Side-chain swaps in a minibinder designed against a Bacillales SRPBCC family protein

The target was an SRPBCC family protein from Bacillales, or possibly one domain of it. The site combined a helical stretch with neighbouring strands and loops, and the binder was a helical protein of 73 residues. All structures and changes in binding were computed, and none was measured.

Target sequence: MIEWKEEVVIKQHIEKVWELFSEENKQRIMPKVESSKLVHEEPGMVGSKYVEKYREGKRVETYIVEVKGYEDLPHFKYKRISFVLAHAFEVDLSFQLEKISENETRFIYAGSNKGLNFVGKALMKLGGQKNNLKVVYEFLERVNNEALLEN

Starting binder sequence: GDEDFDEEDIEELTDDELYEMVAKRLLEILKERGIDDKLDYAEYILDQFFDFLGFYDDVDKDRLLSLFEKALN

Here is the predicted structure of the unmutated complex.
Amino acid sequence: MIEWKEEVVIKQHIEKVWELFSEENKQRIMPKVESSKLVHEEPGMVGSKYVEKYREGKRVETYIVEVKGYEDLPHFKYKRISFVLAHAFEVDLSFQLEKISENETRFIYAGSNKGLNFVGKALMKLGGQKNNLKVVYEFLERVNNEALLEN
Amino acid sequence: GDEDFDEEDIEELTDDELYEMVAKRLLEILKERGIDDKLDYAEYILDQFFDFLGFYDDVDKDRLLSLFEKALN
């Protein structure tokens, strides 16, 4: 199992950063996700499910994303999701925003990847955690850059 | 699922054995799921893993696909 927790301070208002985590803006921070559609909604969002389509080259895979945690408060935002990637990994991600000021937000990105079968576990043994942190930092940078766009 | 799988078995395997077993088990999974274009779909799955987890520097995708293609024939 690979786990991480990393953060960045973004020079943007918390509500503007939070907009990036909506269905409408998901492609801005996760460009390979072609669509994300709510197909089951629970009060308070926990237990809600989305159907997402992920493109890699000419293939599109469809998977179910489940909301495991959700908060939307003026000074604190939180979303935790889980899904199964490529039939071999359970992915658990959390996105947490903390308001520092009107123009600064702390973004905390945490998660885990767990191998579900021999293929997943063997690839994680071969690949290691060092390369996963590179992808984590790339994601933090993308969220930061998108949050600073004027659109 | 982690069906019939012991994590200690993975720790006992060499990297070469892991490469061969991954290719073999991926083929078994794709056969069970009725995937017609197995080599192309295996490449898609590995690309998705490698992009998401950053494994390109330490895991030889081309070697995995070569072993998969050999097992397919």

Each round made one or more swaps in the binder and compared the variant with the parent sequence, meaning the best design up to that point.

Round 1 combined p.Tyr41Asn, p.Asp51Gln and p.Val59Thr. In the third helix, Tyr41 lay against target Arg59 and hydrogen-bonded to target His87, while Asp51 formed a salt bridge with target Lys32 near the like-charged Glu56. Loop residue Val59 touched target Leu126. The variant's predicted affinity decreased sharply, and the swaps were dropped. No reliable binding arrangement emerged. Removing an aromatic ring, a charge pair or a nonpolar contact could each have contributed.

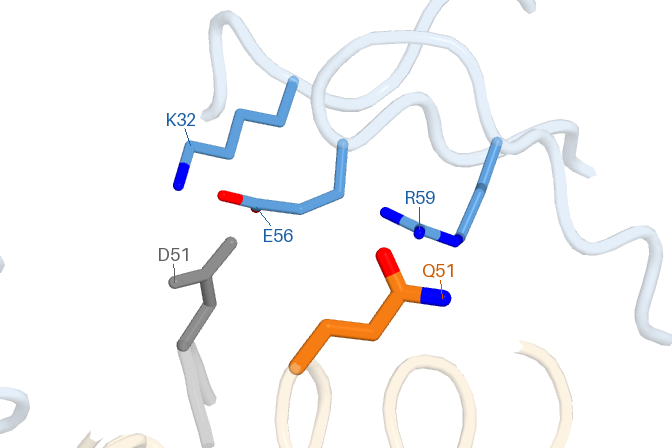
p.Asp51Gln near target Lys32, Glu56 and Arg59, with the old side chain gray, the new one orange and target residues blue. The close-ups each come from a single predicted structure, whose polar contacts are dashed; the text goes by what most predictions agree on, which may be fewer bonds.

Round 2 tested p.Leu53Phe at the end of the third helix, where leucine contacted target Phe89, Asn113 and Met124 and shared a backbone hydrogen bond with target Asn132. The swap probably made no difference to modelled binding and was not retained. Phenylalanine kept the same partners, suggesting that this largely nonpolar spot accommodated either side chain.

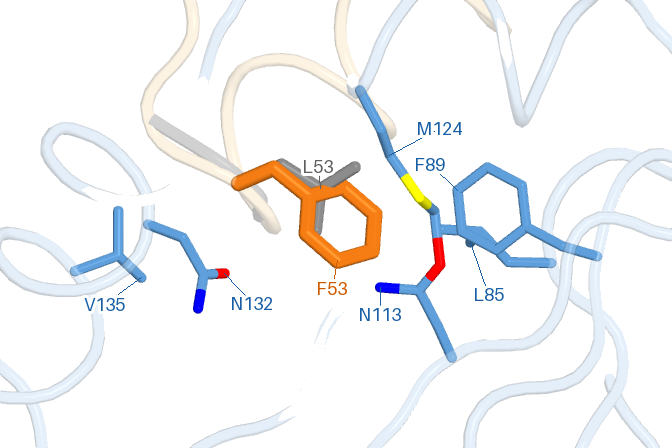
p.Leu53Phe among target Phe89, Asn113, Met124 and Asn132.

Round 3 paired p.Glu7Tyr with p.Gly54Ser. Glu7, in the first helix, formed a salt bridge with target Lys121, and loop residue Gly54 grazed target Asn131 and Val135. With both introduced, the computed verdict for binding was impairment, so the parent sequence stood. Tyr7 rested on Lys121 without pairing charges, and Ser54 only brushed target Asn132. The hydrogen bonds from binder Tyr41 and Leu53 to the target also disappeared. The lost charge or the loss of glycine's backbone freedom might have been responsible.

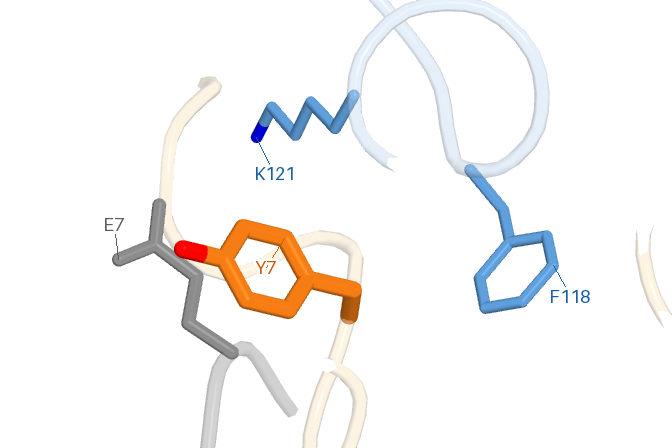
p.Glu7Tyr near target Phe118 and Lys121, with the old binder superimposed on the new pose.

Round 4 introduced p.Phe5Leu in the first helix, where the ring leaned on target Phe118. Recognition of the target was predicted to continue unaltered, and the swap was set aside. Leucine also reached Phe118, so an aromatic partner appeared unnecessary here.

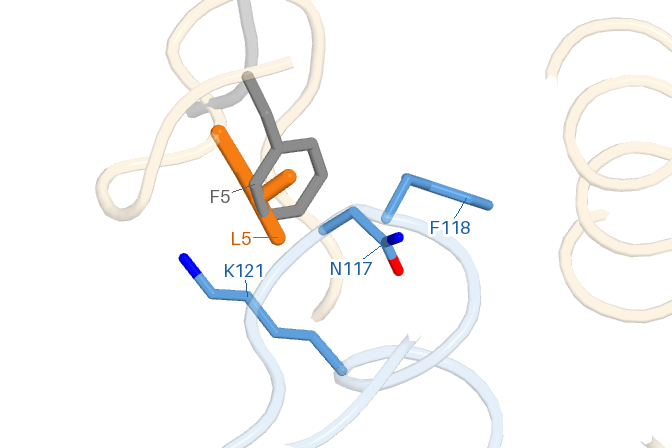
p.Phe5Leu beside target Asn117, Phe118 and Lys121.

Round 5 combined p.Leu18Trp, p.Tyr41Gln and p.Asp58Met. Leu18, in the second helix, sat against target Ala122, Lys125 and Leu126. Tyr41 engaged target Arg59 and His87, and loop residue Asp58 hydrogen-bonded to target Asn131. In modelled binding, the variant was far inferior to the parent sequence and was discarded. It could not be placed on the target with confidence. Tryptophan may have crowded the target helix, and methionine lacked aspartate's hydrogen-bonding oxygens. As in round 1, Tyr41 had been replaced, which cast suspicion on that change without isolating it.

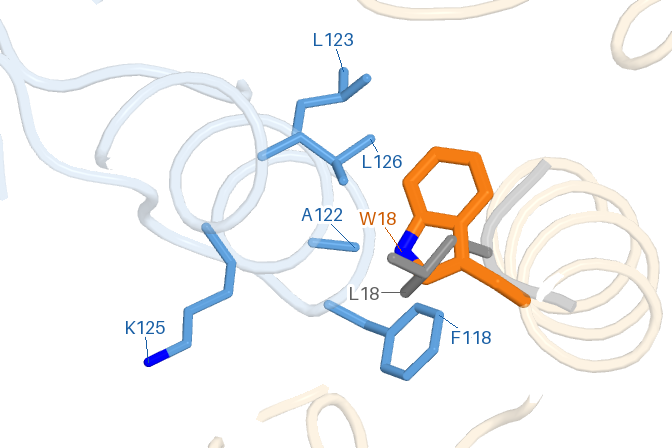
p.Leu18Trp near target Ala122, Lys125 and Leu126.

Round 6 made p.Glu3Asp at a first-helix position with no persistent target contact. The variant showed no change in computed affinity and was not kept. Aspartate just skimmed target Leu116, and shortening an acid at the edge of the interface presumably mattered little.

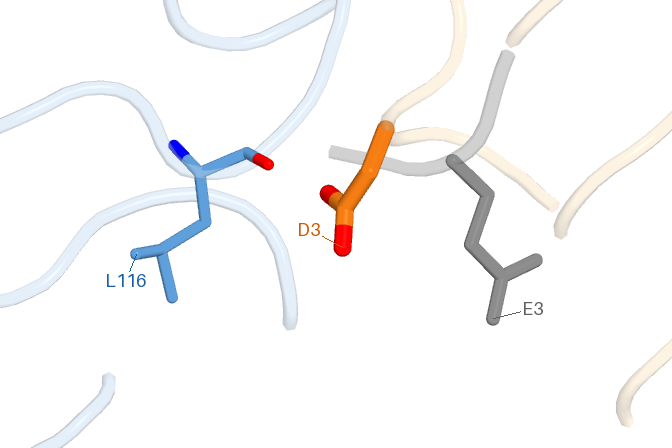
p.Glu3Asp near target Leu116.

Round 7 tested p.Arg25Ser in the second helix, where arginine lay along target Phe118. Predicted affinity was maintained, leaving the parent sequence in place. Serine made only glancing contact with target Phe118 and Val119. The long side chain seemed dispensable, perhaps because binder Ile10, Leu13 and Met21 also covered Phe118.

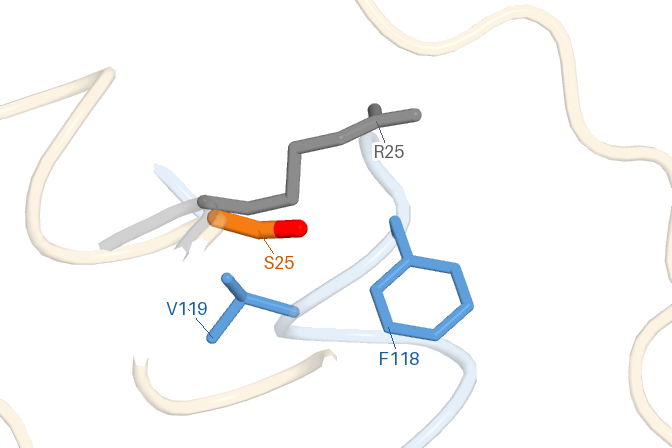
p.Arg25Ser beside target Phe118 and Val119.

Round 8 brought p.Leu18Ile to the position facing target Ala122, Lys125 and Leu126. This probably had no effect on modelled binding, and leucine stayed. Isoleucine touched the same residues, consistent with a surface that accepted a medium aliphatic side chain with either branching pattern.

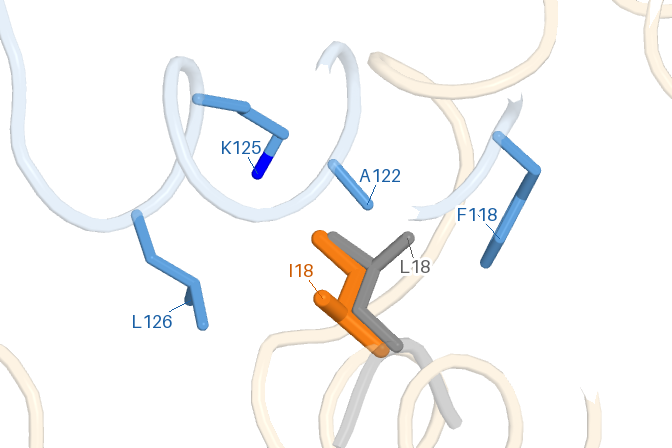
p.Leu18Ile against target Ala122, Lys125 and Leu126.

Round 9 joined p.Glu3Asp with p.Gln48Ile. Glu3 had no lasting partner, while Gln48, in the third helix, contacted target Tyr54 and Leu85. The computed verdict for binding was improvement, and the variant became the parent sequence. Ile48 kept those contacts and added target Glu56 and Phe89, and Asp3 made a backbone hydrogen bond to target Lys121. Binder Phe52 also reached target Tyr54, although Leu53 lost its backbone bond. Because p.Glu3Asp alone had been neutral, a nonpolar side chain in this greasy patch was a plausible explanation, but p.Gln48Ile was never tested separately.

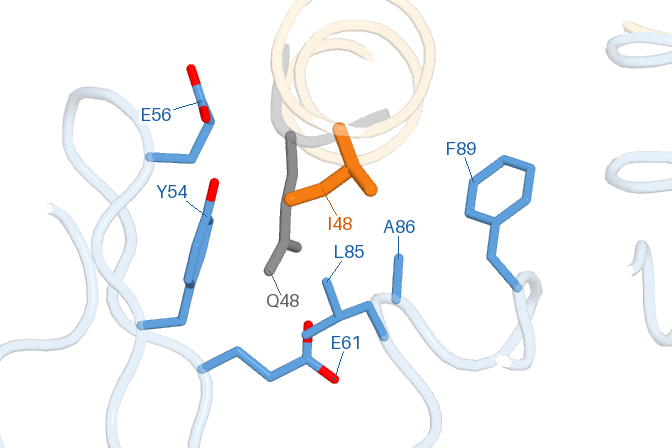
p.Gln48Ile among target Tyr54, Glu56, Leu85 and Phe89.

Round 10 introduced p.Tyr44Phe in the third helix. The tyrosine lay against target Glu56, Arg59, Glu61 and Ala86 and hydrogen-bonded to Glu61. Recognition of the target was predicted to improve, and the swap was carried forward. Phe44 touched target Glu56, Arg59, Val60 and Glu61, while Ala86 was now contacted by binder Phe49, and several second- and third-helix contacts with the target helix lapsed. The ring probably mattered more than the hydroxyl, whose bond may not have repaid the cost of shedding water.

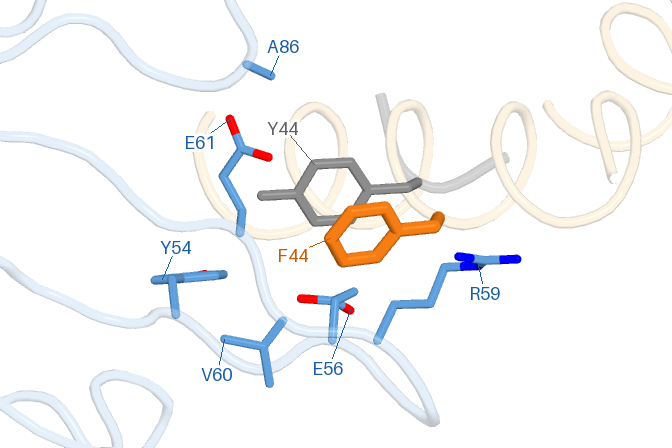
p.Tyr44Phe beside target Glu56, Arg59, Val60 and Glu61.

Round 11 tested p.Phe49Ile, also in the third helix, where the ring met target Ala86, Ala88, Phe89 and Leu123. In predicted binding, the variant was superior to the parent sequence and replaced it. Isoleucine retained all these partners except Ala88. A smaller side chain may have fitted more comfortably, though the contacts alone did not explain the gain.

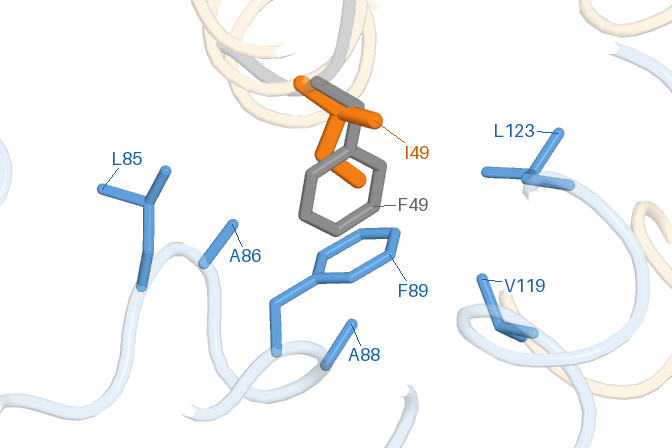
p.Phe49Ile among target Ala86, Ala88, Phe89 and Leu123.

Round 12 combined p.Ile10Val, p.Leu53Phe and p.Phe55Trp. Ile10, in the first helix, contacted target Phe118, Lys121 and Lys125. Leu53 touched target Phe89 and Asn113, and loop residue Phe55 touched target Leu123, Met124 and Gly127. The variant showed a gain in computed affinity, and all three swaps entered the parent sequence. Val10 added target Ala122, and Phe53 added target Ile2 and Met124. Trp55 extended to target Ile2 and Phe89 and hydrogen-bonded to the backbone of target Gly128, which phenylalanine's ring could not do. Binder Leu13 also gained a backbone bond to target Lys125. The larger rings may have filled this nonpolar region better, but no single swap could be credited, and p.Leu53Phe had earlier been neutral alone.

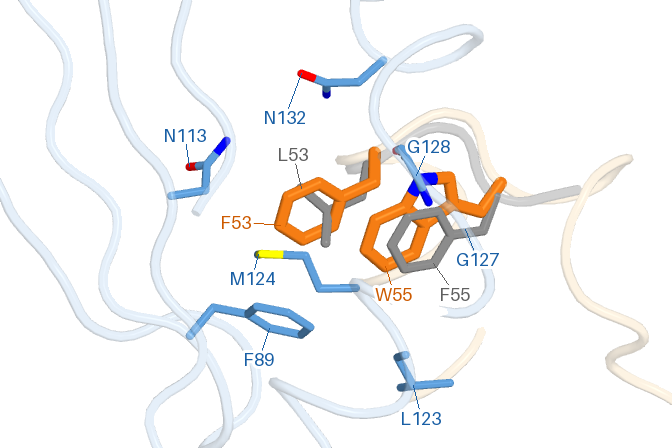
p.Phe55Trp and p.Leu53Phe among target Phe89, Asn113, Leu123, Met124 and Gly128.

Round 13 revisited p.Phe5Leu, with Phe5 now lacking any consistent target contact. Predicted affinity was maintained, and the swap was not adopted. Leucine merely brushed target Lys121, again suggesting a peripheral position.

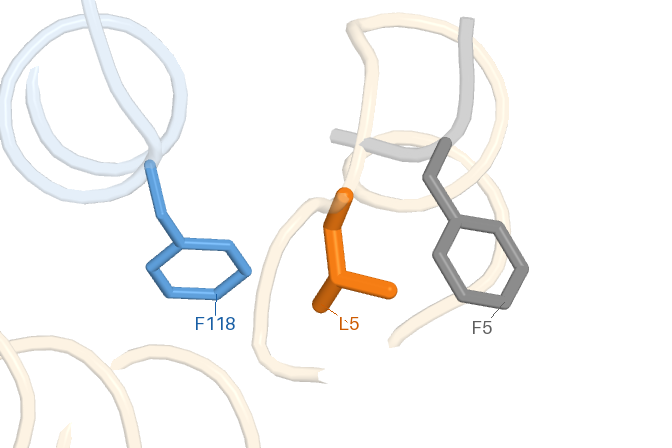
p.Phe5Leu near target Phe118.

Round 14 paired p.Asp40Glu with p.Val59Leu. Asp40, in the third helix, formed a salt bridge with target Arg59, and binder Val59 rested on target Leu126. The pair probably made no difference to modelled binding, and neither was kept. Glu40 hardly reached the arginine, whereas Leu59 added target Gly127. Binder Glu7 gained a salt bridge with target Lys121, and Trp55 a bond to the Gly127 backbone. Small gains and losses may have cancelled.

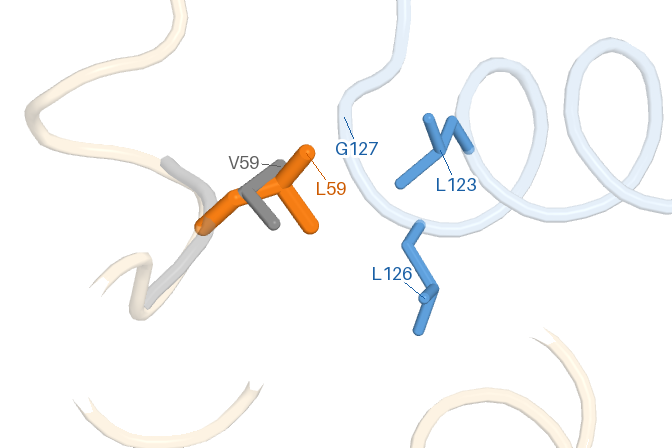
p.Val59Leu beside target Leu123, Leu126 and Gly127.

Round 15 combined p.Asp2Leu, at a first-helix position without a regular partner, with p.Asp40Glu, at the acid paired with target Arg59. The computed verdict for binding was no change, and the parent sequence remained. Leu2 likewise found no partner, and Glu40 preserved the salt bridge, so the interface had apparently changed little.

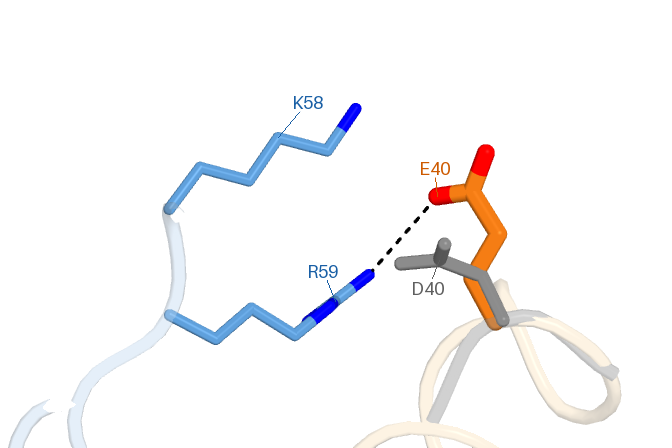
p.Asp40Glu near target Lys58 and Arg59.

Round 16 tested p.Asp40Glu alone, again altering the partner of target Arg59. Recognition of the target was predicted to continue unaltered, and aspartate was retained. Glutamate formed the salt bridge and also lay against the arginine. Together with the two preceding rounds, this suggested that the acid's length was unimportant.

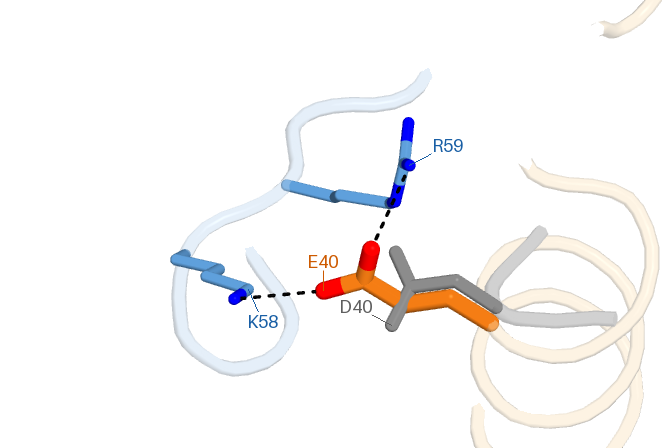
p.Asp40Glu, made alone, beside target Lys58 and Arg59.

The best design overall came from round 12 and carried p.Glu3Asp, p.Ile10Val, p.Tyr44Phe, p.Gln48Ile, p.Phe49Ile, p.Leu53Phe and p.Phe55Trp. Its predicted binding was far better than that of the starting design, and its interface was modelled with confidence.

Final binder sequence: GDDDFDEEDVEELTDDELYEMVAKRLLEILKERGIDDKLDYAEFILDIIFDFFGWYDDVDKDRLLSLFEKALN

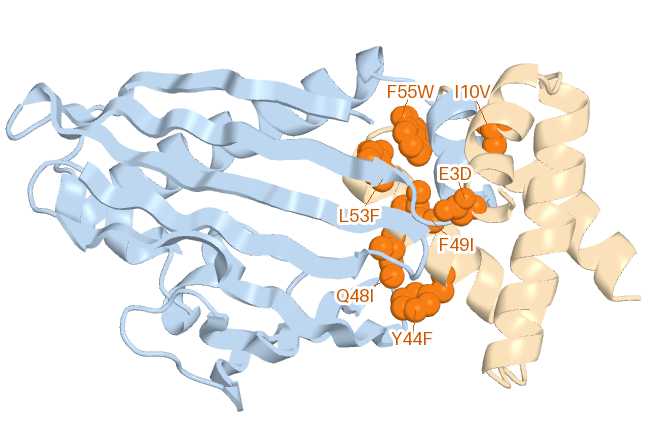
The whole final complex, with the target pale blue, the binder pale orange and side chains that differ from the start shown as orange spheres.

The predictions favored a nonpolar face on the binder's third helix and the following loop. This meant phenylalanine over tyrosine at 44, against target Glu56, Arg59 and Glu61, and isoleucine over phenylalanine at 49, against target Ala86, Phe89 and Leu123. With less certain individual contributions, they favored isoleucine at 48 by target Tyr54 and Leu85, and large aromatics at 53 and 55 by target Ile2, Phe89 and Met124. Modest aliphatic side chains at binder positions 10, 18 and 59 suited the target helix from Phe118 to Leu126, and either acid served at 40, opposite target Arg59. The swaps tried at 2, 5 and 25 offered no advantage.

The predictions also favored keeping binder Tyr41 and the polar partners Glu7, Asp51 and Asp58, which faced target Lys121, Lys32 and Asn131, respectively. Replacing these, putting tryptophan at 18 or threonine at 59, or giving up Gly54 appeared best avoided, although each was tested only alongside other swaps.